Researcher: What are the two proteins, and how does the starting design sit?

The target, from a C-type lectin domain-containing protein of Panagrolaimus davidi: MISTTVVYAVPECPTGMLQYPPVPPAKCYAFITTLATFSQALDDCRNASQDLSSIHDAFINMVLEGEGEFSFRETDTFWIGANSLTKNWTWTDGSKVDFSDWKRGANLGVLNQCGVMNTRTGLWDMIACNETRPYICASDLFE

The starting 63-residue minibinder: LHYQNPPQDFESEAERQEVRFLARDLIRHFRRRRAMLRPGSPVARRTSARIAFLEAVLAHAEA

Co-folded model of the target and the binder:
Amino acid sequence: MISTTVVYAVPECPTGMLQYPPVPPAKCYAFITTLATFSQALDDCRNASQDLSSIHDAFINMVLEGEGEFSFRETDTFWIGANSLTKNWTWTDGSKVDFSDWKRGANLGVLNQCGVMNTRTGLWDMIACNETRPYICASDLFE
Amino acid sequence: LHYQNPPQDFESEAERQEVRFLARDLIRHFRRRRAMLRPGSPVARRTSARIAFLEAVLAHAEA
Repeated sequence: MISTTVVYAVPECPTGMLQYPPVPPAKCYAFITTLATFSQALDDCRNASQDLSSIHDAFINMVLEGEGEFSFRETDTFWIGANSLTKNWTWTDGSKVDFSDWKRGANLGVLNQCGVMNTRTGLWDMIACNETRPYICASDLFE
Repeated sequence: LHYQNPPQDFESEAERQEVRFLARDLIRHFRRRRAMLRPGSPVARRTSARIAFLEAVLAHAEA
């Protein structure tokens, strides 16, 4: 049997992802509880056509902090896309670095570091990229 | 929770309306999450602090 129903494909997030903002333009966020190194986490996100999450304002920072606290019960920190694996701090998704929430005293001159967010404070820290953490993948809406 | 005070100025009316919309939505979202938590737990208290910040942002955007 072949369906003849016309379906309007509204861009949306798959079940289990968070859509933010609630209306387009928006992104889909997957909260991944598997512990992974930064590079493993990035590869996993990209295999799903996502990237490690970038953060561009205080609203999304609070969303990720709060939802991370609900999702990541066993750890206080999770990978975000911030890294100094090249010569500067960048987002893995290539977006503009136009917002930050680094903890007080973070030394941004230290290279070969990977960014995490703390679920209790929303502050960012840098750690060795071969440590393992849960992570957040982000993408545009899926069609 | 270390969030700063709400912005003092908006660059445009469109920005003000977007902030109002987002703050209202996040307040609803965190209230739903908090209802599922043990009252008074550390997570519930942090969630209440997030809501209080958003309520201040909303009040600023509505003034």

Modeller: All structures and binding changes here are computed, not measured. Two binder helices lie across the target's helical stretch from F59 to F70. Binder L22, L26, F30, F53 and L54 cover a hydrophobic patch formed by target Y20, F59, M62 and V63. Binder R33, R46 and R50 pair with target glutamates, while H2 and Y3 add hydrogen bonds from the N-terminal loop.

Researcher: Does L37V with R50M improve, impair or maintain binding?

Modeller: It likely impairs it severely. Binder R50 forms salt bridges with target E65 and E69 and hydrogen-bonds to the T119 backbone. Methionine keeps the packing but none of these polar bonds. That probably outweighs V37's closer contact with target F70, though the substitutions aren't separated.

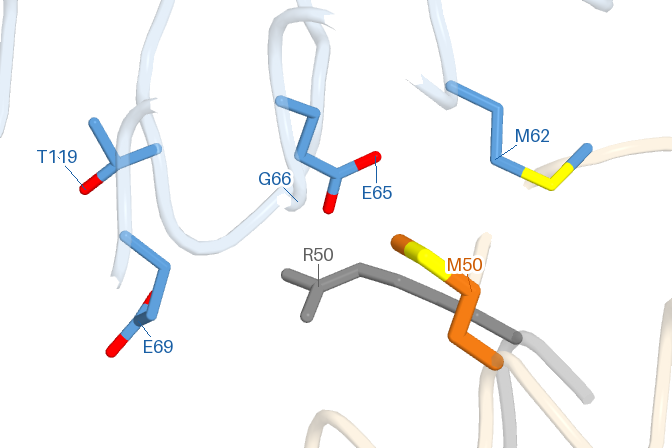
R50M near target M62, E65, G66, E69 and T119, with the old side chain gray, the new one orange and target residues blue. Dashes in these pictures mark polar contacts in a single prediction; the description keeps to bonds found in a majority of the models.

Researcher: Is the R46W, F53M mutant a stronger or weaker binder than the parent?

Modeller: Far weaker, by prediction, with no reliable placement on the target. In the parent, R46 pairs with target E69 and F53 rests on target M62. Losing either the charge or the ring could be responsible.

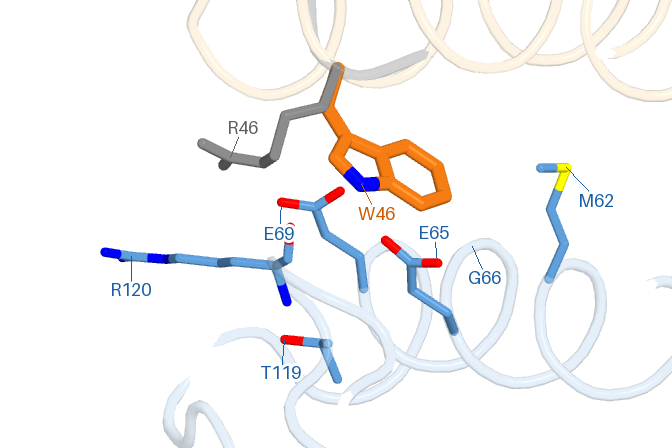
R46W laid onto the parent's pose, near target E65, E69 and R120.

Researcher: Would F30Y with L54Q be a step backward?

Modeller: Yes, predicted binding worsens greatly, and the pose is uncertain. The parent's F30 lies against target M62, G66 and F70, and its L54 against F59 and M62. Both substitutions bring polar groups to a greasy surface, where shedding water may be costly.

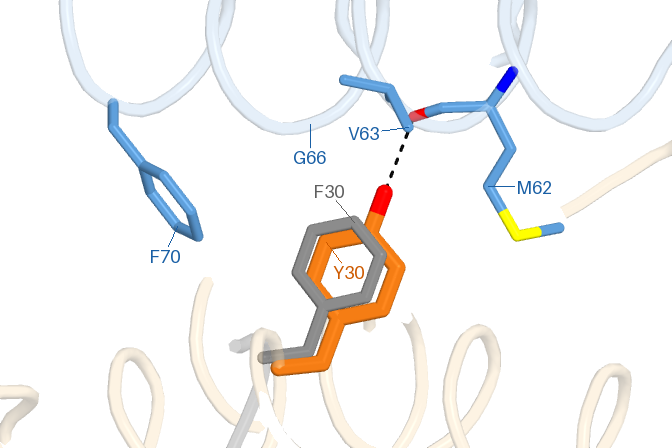
F30Y near target M62, V63, G66 and F70.

Researcher: Does L26I enhance binding?

Modeller: Yes, it enhances predicted binding and is carried forward. Isoleucine touches the same target residues as leucine, Y20, F59 and V63, so its shape may simply fit better. Elsewhere, binder Y3 gains contact with target A58, and binder L37 with target F70.

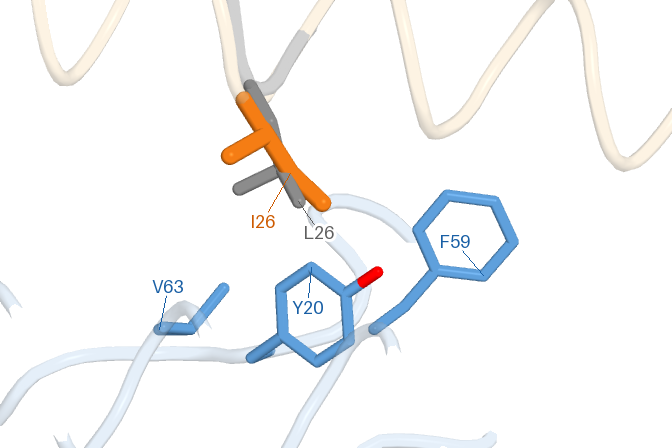
L26I among target Y20, F59 and V63.

Researcher: What would you anticipate from N5M with D25H?

Modeller: A predicted improvement, and both join the parent. Binder D25 touches only target P22, whereas histidine also reaches Y20, plausibly because a ring suits those cyclic side chains. Position 5 has no lasting contact either way, but neighbouring Q4 now meets target F99 and the S100 backbone, so the credit is unclear.

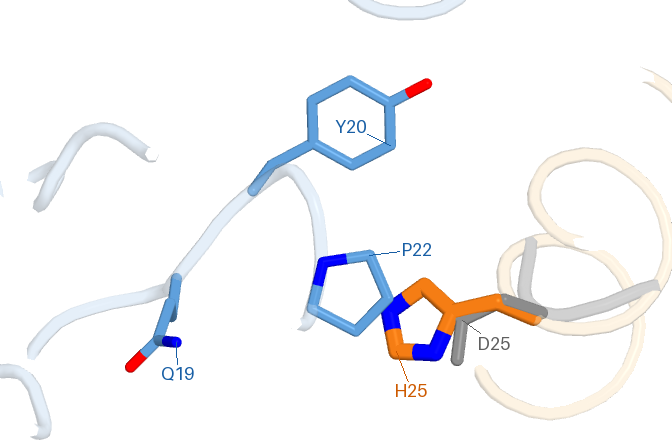
D25H beside target Q19, Y20 and P22.

Researcher: After P7N and R20I, does binding go down?

Modeller: No, it is predicted to go up, and both are kept. Neither binder position holds a contact with the target, before or after, so direct contacts don't explain it. The N-terminal loop does settle differently: H2 packs against target D101 and G122, and Y3 hydrogen-bonds to target N61, while Q4's contacts disappear.

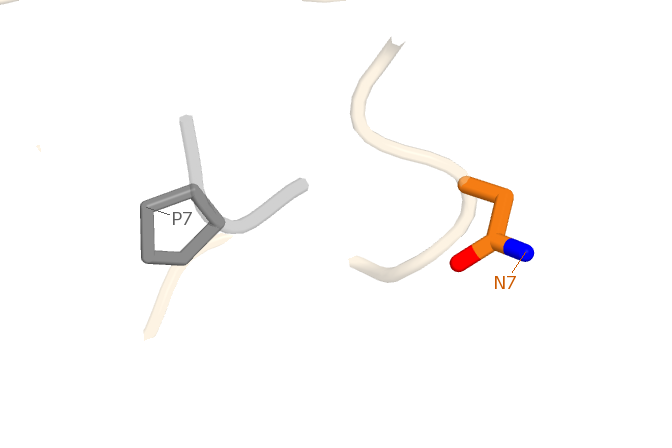
P7N, with the old binder laid onto the new pose and no target residue close enough to draw.

Researcher: What is your estimate for I26V?

Modeller: It likely impairs binding, so isoleucine stays. Valine, one carbon shorter, keeps target V63 but loses Y20 and F59. Binder A23 picks up F59, apparently without making up the difference.

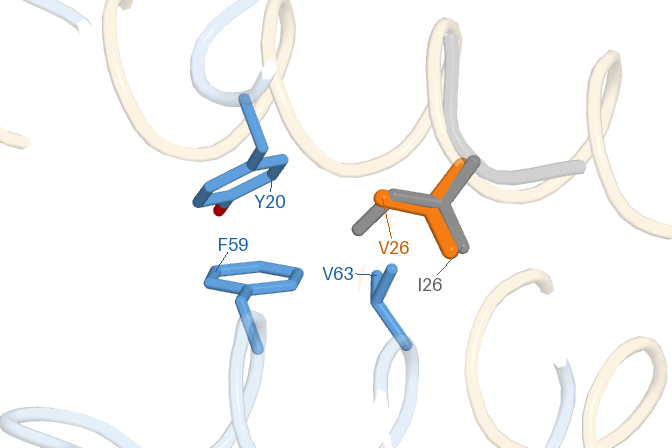
I26V with target Y20, F59 and V63.

Researcher: Is the Y3V, H25F mutant stronger or weaker?

Modeller: Neither: it is modelled about on par with the parent and isn't adopted. Valine gives up tyrosine's hydrogen bonds to target N61 and E65 and sits against A58 and M62. Binder F25 touches target Y20 and P22, as histidine does. Both may be tolerated, or their effects may cancel.

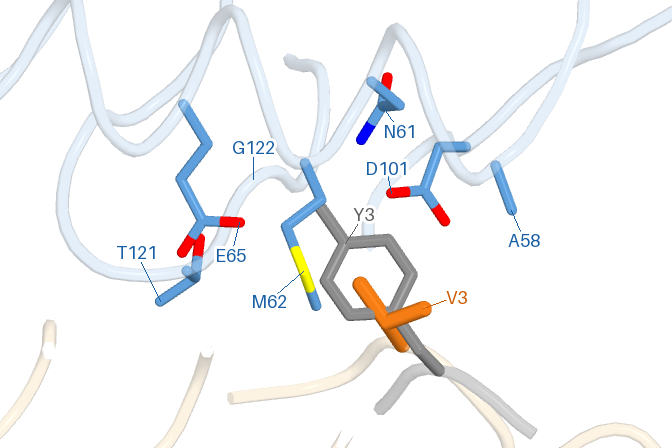
Y3V near target A58, N61, M62 and E65.

Researcher: Would H25A with I26L set the binder back?

Modeller: Yes, predicted binding worsens sharply. Binder A25 keeps target P22 but loses Y20, and L26 retains only target V63. Neither position now covers Y20, and position 26 also lets go of F59, which probably loosens this side of the interface.

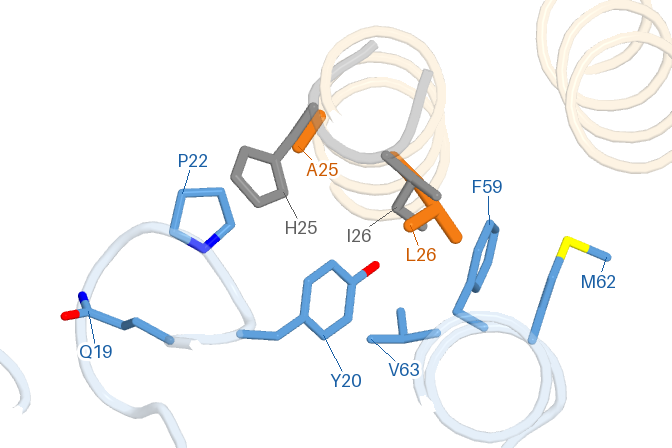
H25A and I26L near target Y20, P22, F59 and V63.

Researcher: Does L54F strengthen binding?

Modeller: No, computed binding is about the same, and leucine stays. Phenylalanine covers the same target F59 and M62, while binder F30 trades target M62 for V63. There seems to be room for a larger hydrophobic group, but no reward.

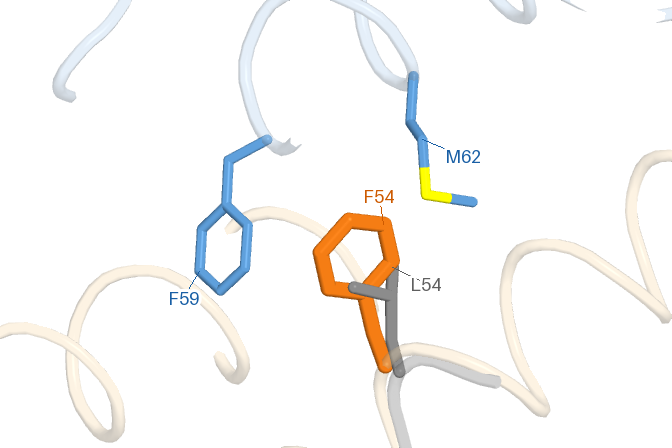
L54F against target F59 and M62.

Researcher: What outcome do you expect from F21A with L22F?

Modeller: A large predicted decline. Shrinking binder F21 leaves it only grazing target P22. Binder F22 keeps target Y20 but swaps F59 for P21 and P22. Binder H25 also loses target Y20, and I26 loses F59, so the new ring may disturb its neighbours, although F21A could contribute too.

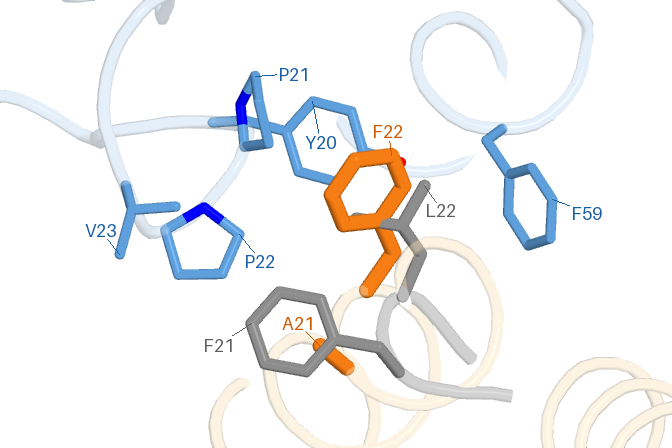
F21A and L22F near target Y20, P21, P22 and F59.

Researcher: Does binding drop with I26L alone?

Modeller: Yes, it is predicted to drop, so the parent stands. Leucine still touches target Y20, F59 and V63, and binder H29 gains packing with target E67, so the contacts don't reveal why. The decline is smaller than with H25A included, which suggests that the histidine contributes.

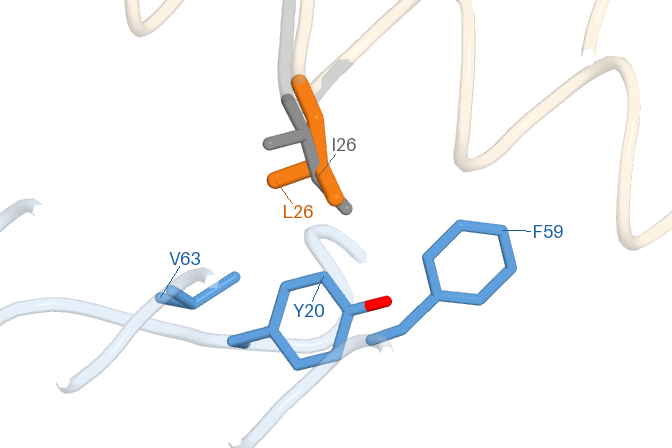
I26L among target Y20, F59 and V63.

Researcher: Is H25A with R50V likely to improve, impair or maintain binding?

Modeller: It likely impairs it greatly, and no dependable pose emerges. Alanine removes the ring lying against target Y20 and P22, and valine cannot replace arginine's salt bridges to target E65 and E69. Either loss, or both, could account for it.

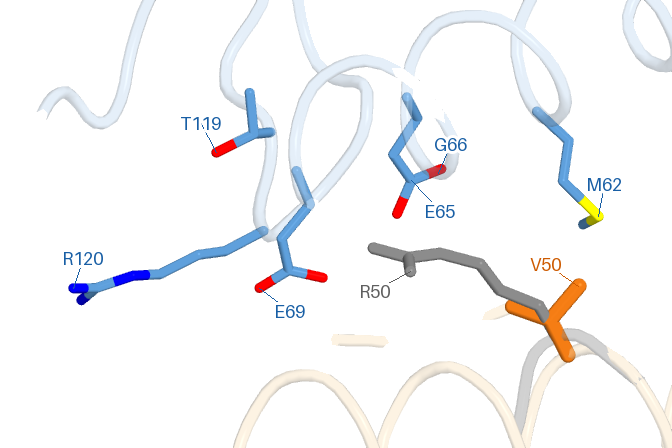
R50V laid onto the parent's pose, near target M62, E65, E69 and T119.

Researcher: Is the V19I mutant stronger or weaker than the parent?

Modeller: About level in the prediction, so valine remains. Both side chains rest on target F59, and the extra carbon finds no new partner.

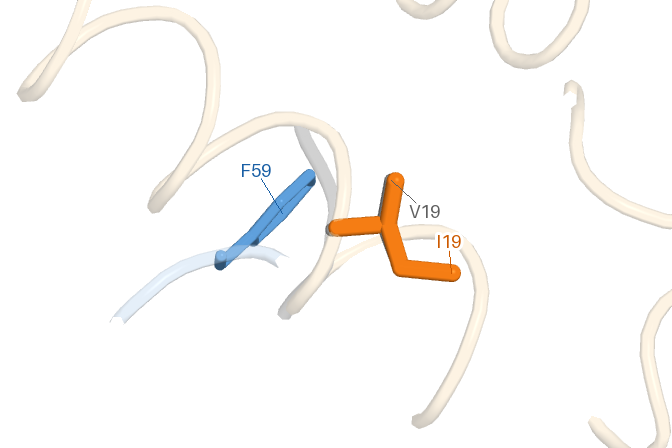
V19I beside target F59.

Researcher: Would M36A be a step backward?

Modeller: No, the prediction is more like standing still, and it isn't kept. Binder positions 36 and 37 both lose target F70, but binder F30 gains it. That exchange may be why the methionine is dispensable.

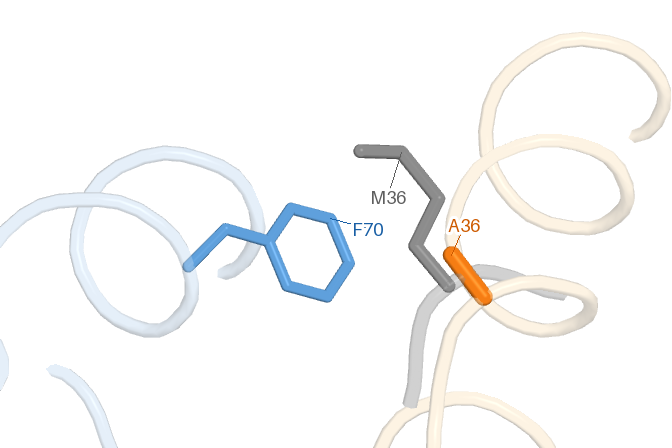
M36A near target F70.

Researcher: Does V19I with R46V enhance binding?

Modeller: No, it greatly reduces predicted binding and leaves the pose unresolved. V19I alone makes little difference, which points to R46V. In the parent, R46 pairs with target E69 while lying close to the positive target R120. The salt bridge and long side chain seem worth more than any repulsion costs.

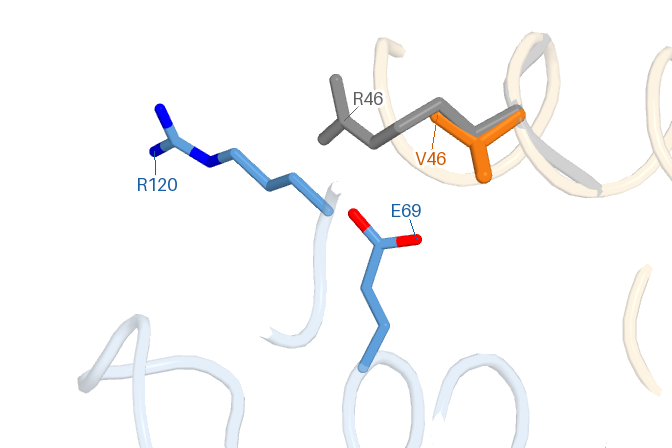
R46V laid onto the parent's pose, near target E69 and R120.

Researcher: What would you anticipate from Y3I with R46G?

Modeller: A steep predicted decline. Glycine loses the salt bridge, hardly reaches target E69 and may destabilize the binder's helix. Binder I3 lies on target F59, without tyrosine's hydrogen bonds, and H2 loses contacts with target D101, T121 and G122. R46G is the likelier cause given the other R46 mutants, but it isn't isolated.

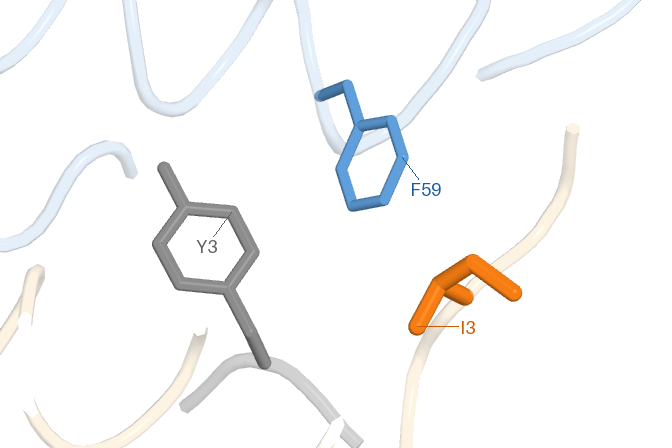
Y3I near target F59, with the old binder laid onto the new pose.

Researcher: After Y3F and L54V, does binding go down?

Modeller: Yes, it is expected to go down, and neither is kept. Without the hydroxyl, binder F3 has no hydrogen bonds to target N61 or E65 and lies against A58 and F59. Binder V54 loses target F59 and only brushes M62. Since the mutant containing Y3V holds level, the shorter side chain at 54 may matter more.

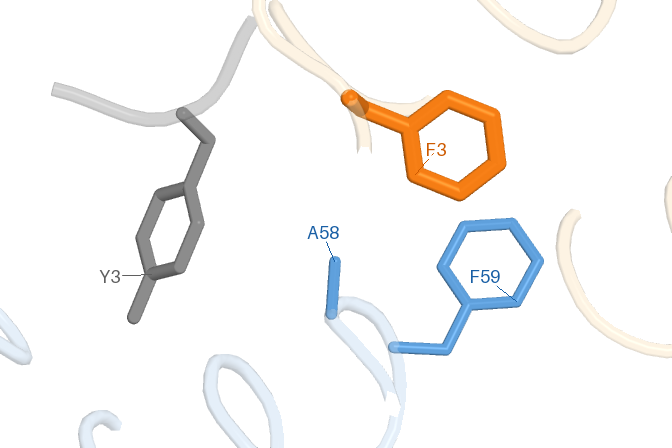
Y3F near target A58 and F59, with the old binder laid onto the new pose.

Researcher: Which design is best overall?

Modeller: The one carrying N5M, P7N, R20I, D25H and L26I. It has a confidently modelled interface and is predicted to bind far better than the start.

Its sequence is: LHYQMPNQDFESEAERQEVIFLARHIIRHFRRRRAMLRPGSPVARRTSARIAFLEAVLAHAEA

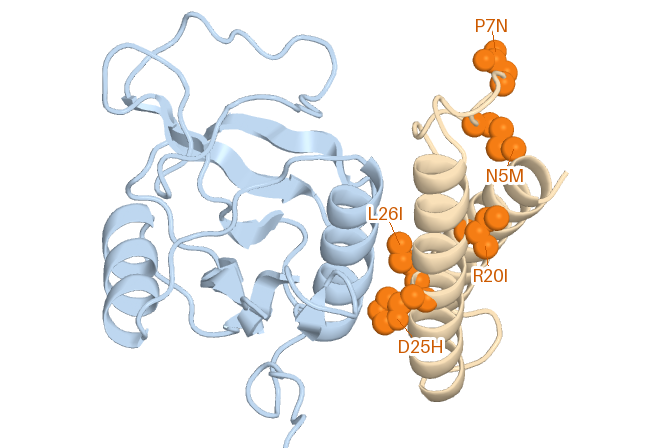
The final complex, target pale blue and binder pale orange, with side chains that differ from the start as orange spheres.

Researcher: So what does this target want from a binder?

Modeller: The predictions favor close hydrophobic packing over target Y20, F59, M62 and V63, with positive charge facing its glutamates. On the binder, isoleucine at 26 beats both leucine and valine. Position 25 appears to want a ring against target Y20 and P22, and 54 a hydrophobic side chain at least as large as leucine. Arginines at 46 and 50 serve target E65 and E69, and every mutant replacing either fares far worse, though always alongside another substitution. On similarly paired evidence, keep F21, L22, F30 and F53. Binder positions 19 and 36, and perhaps 3, allow some freedom. Avoid removing those arginines, shortening the side chains at 25, 26 or 54, or adding polar groups over the hydrophobic patch.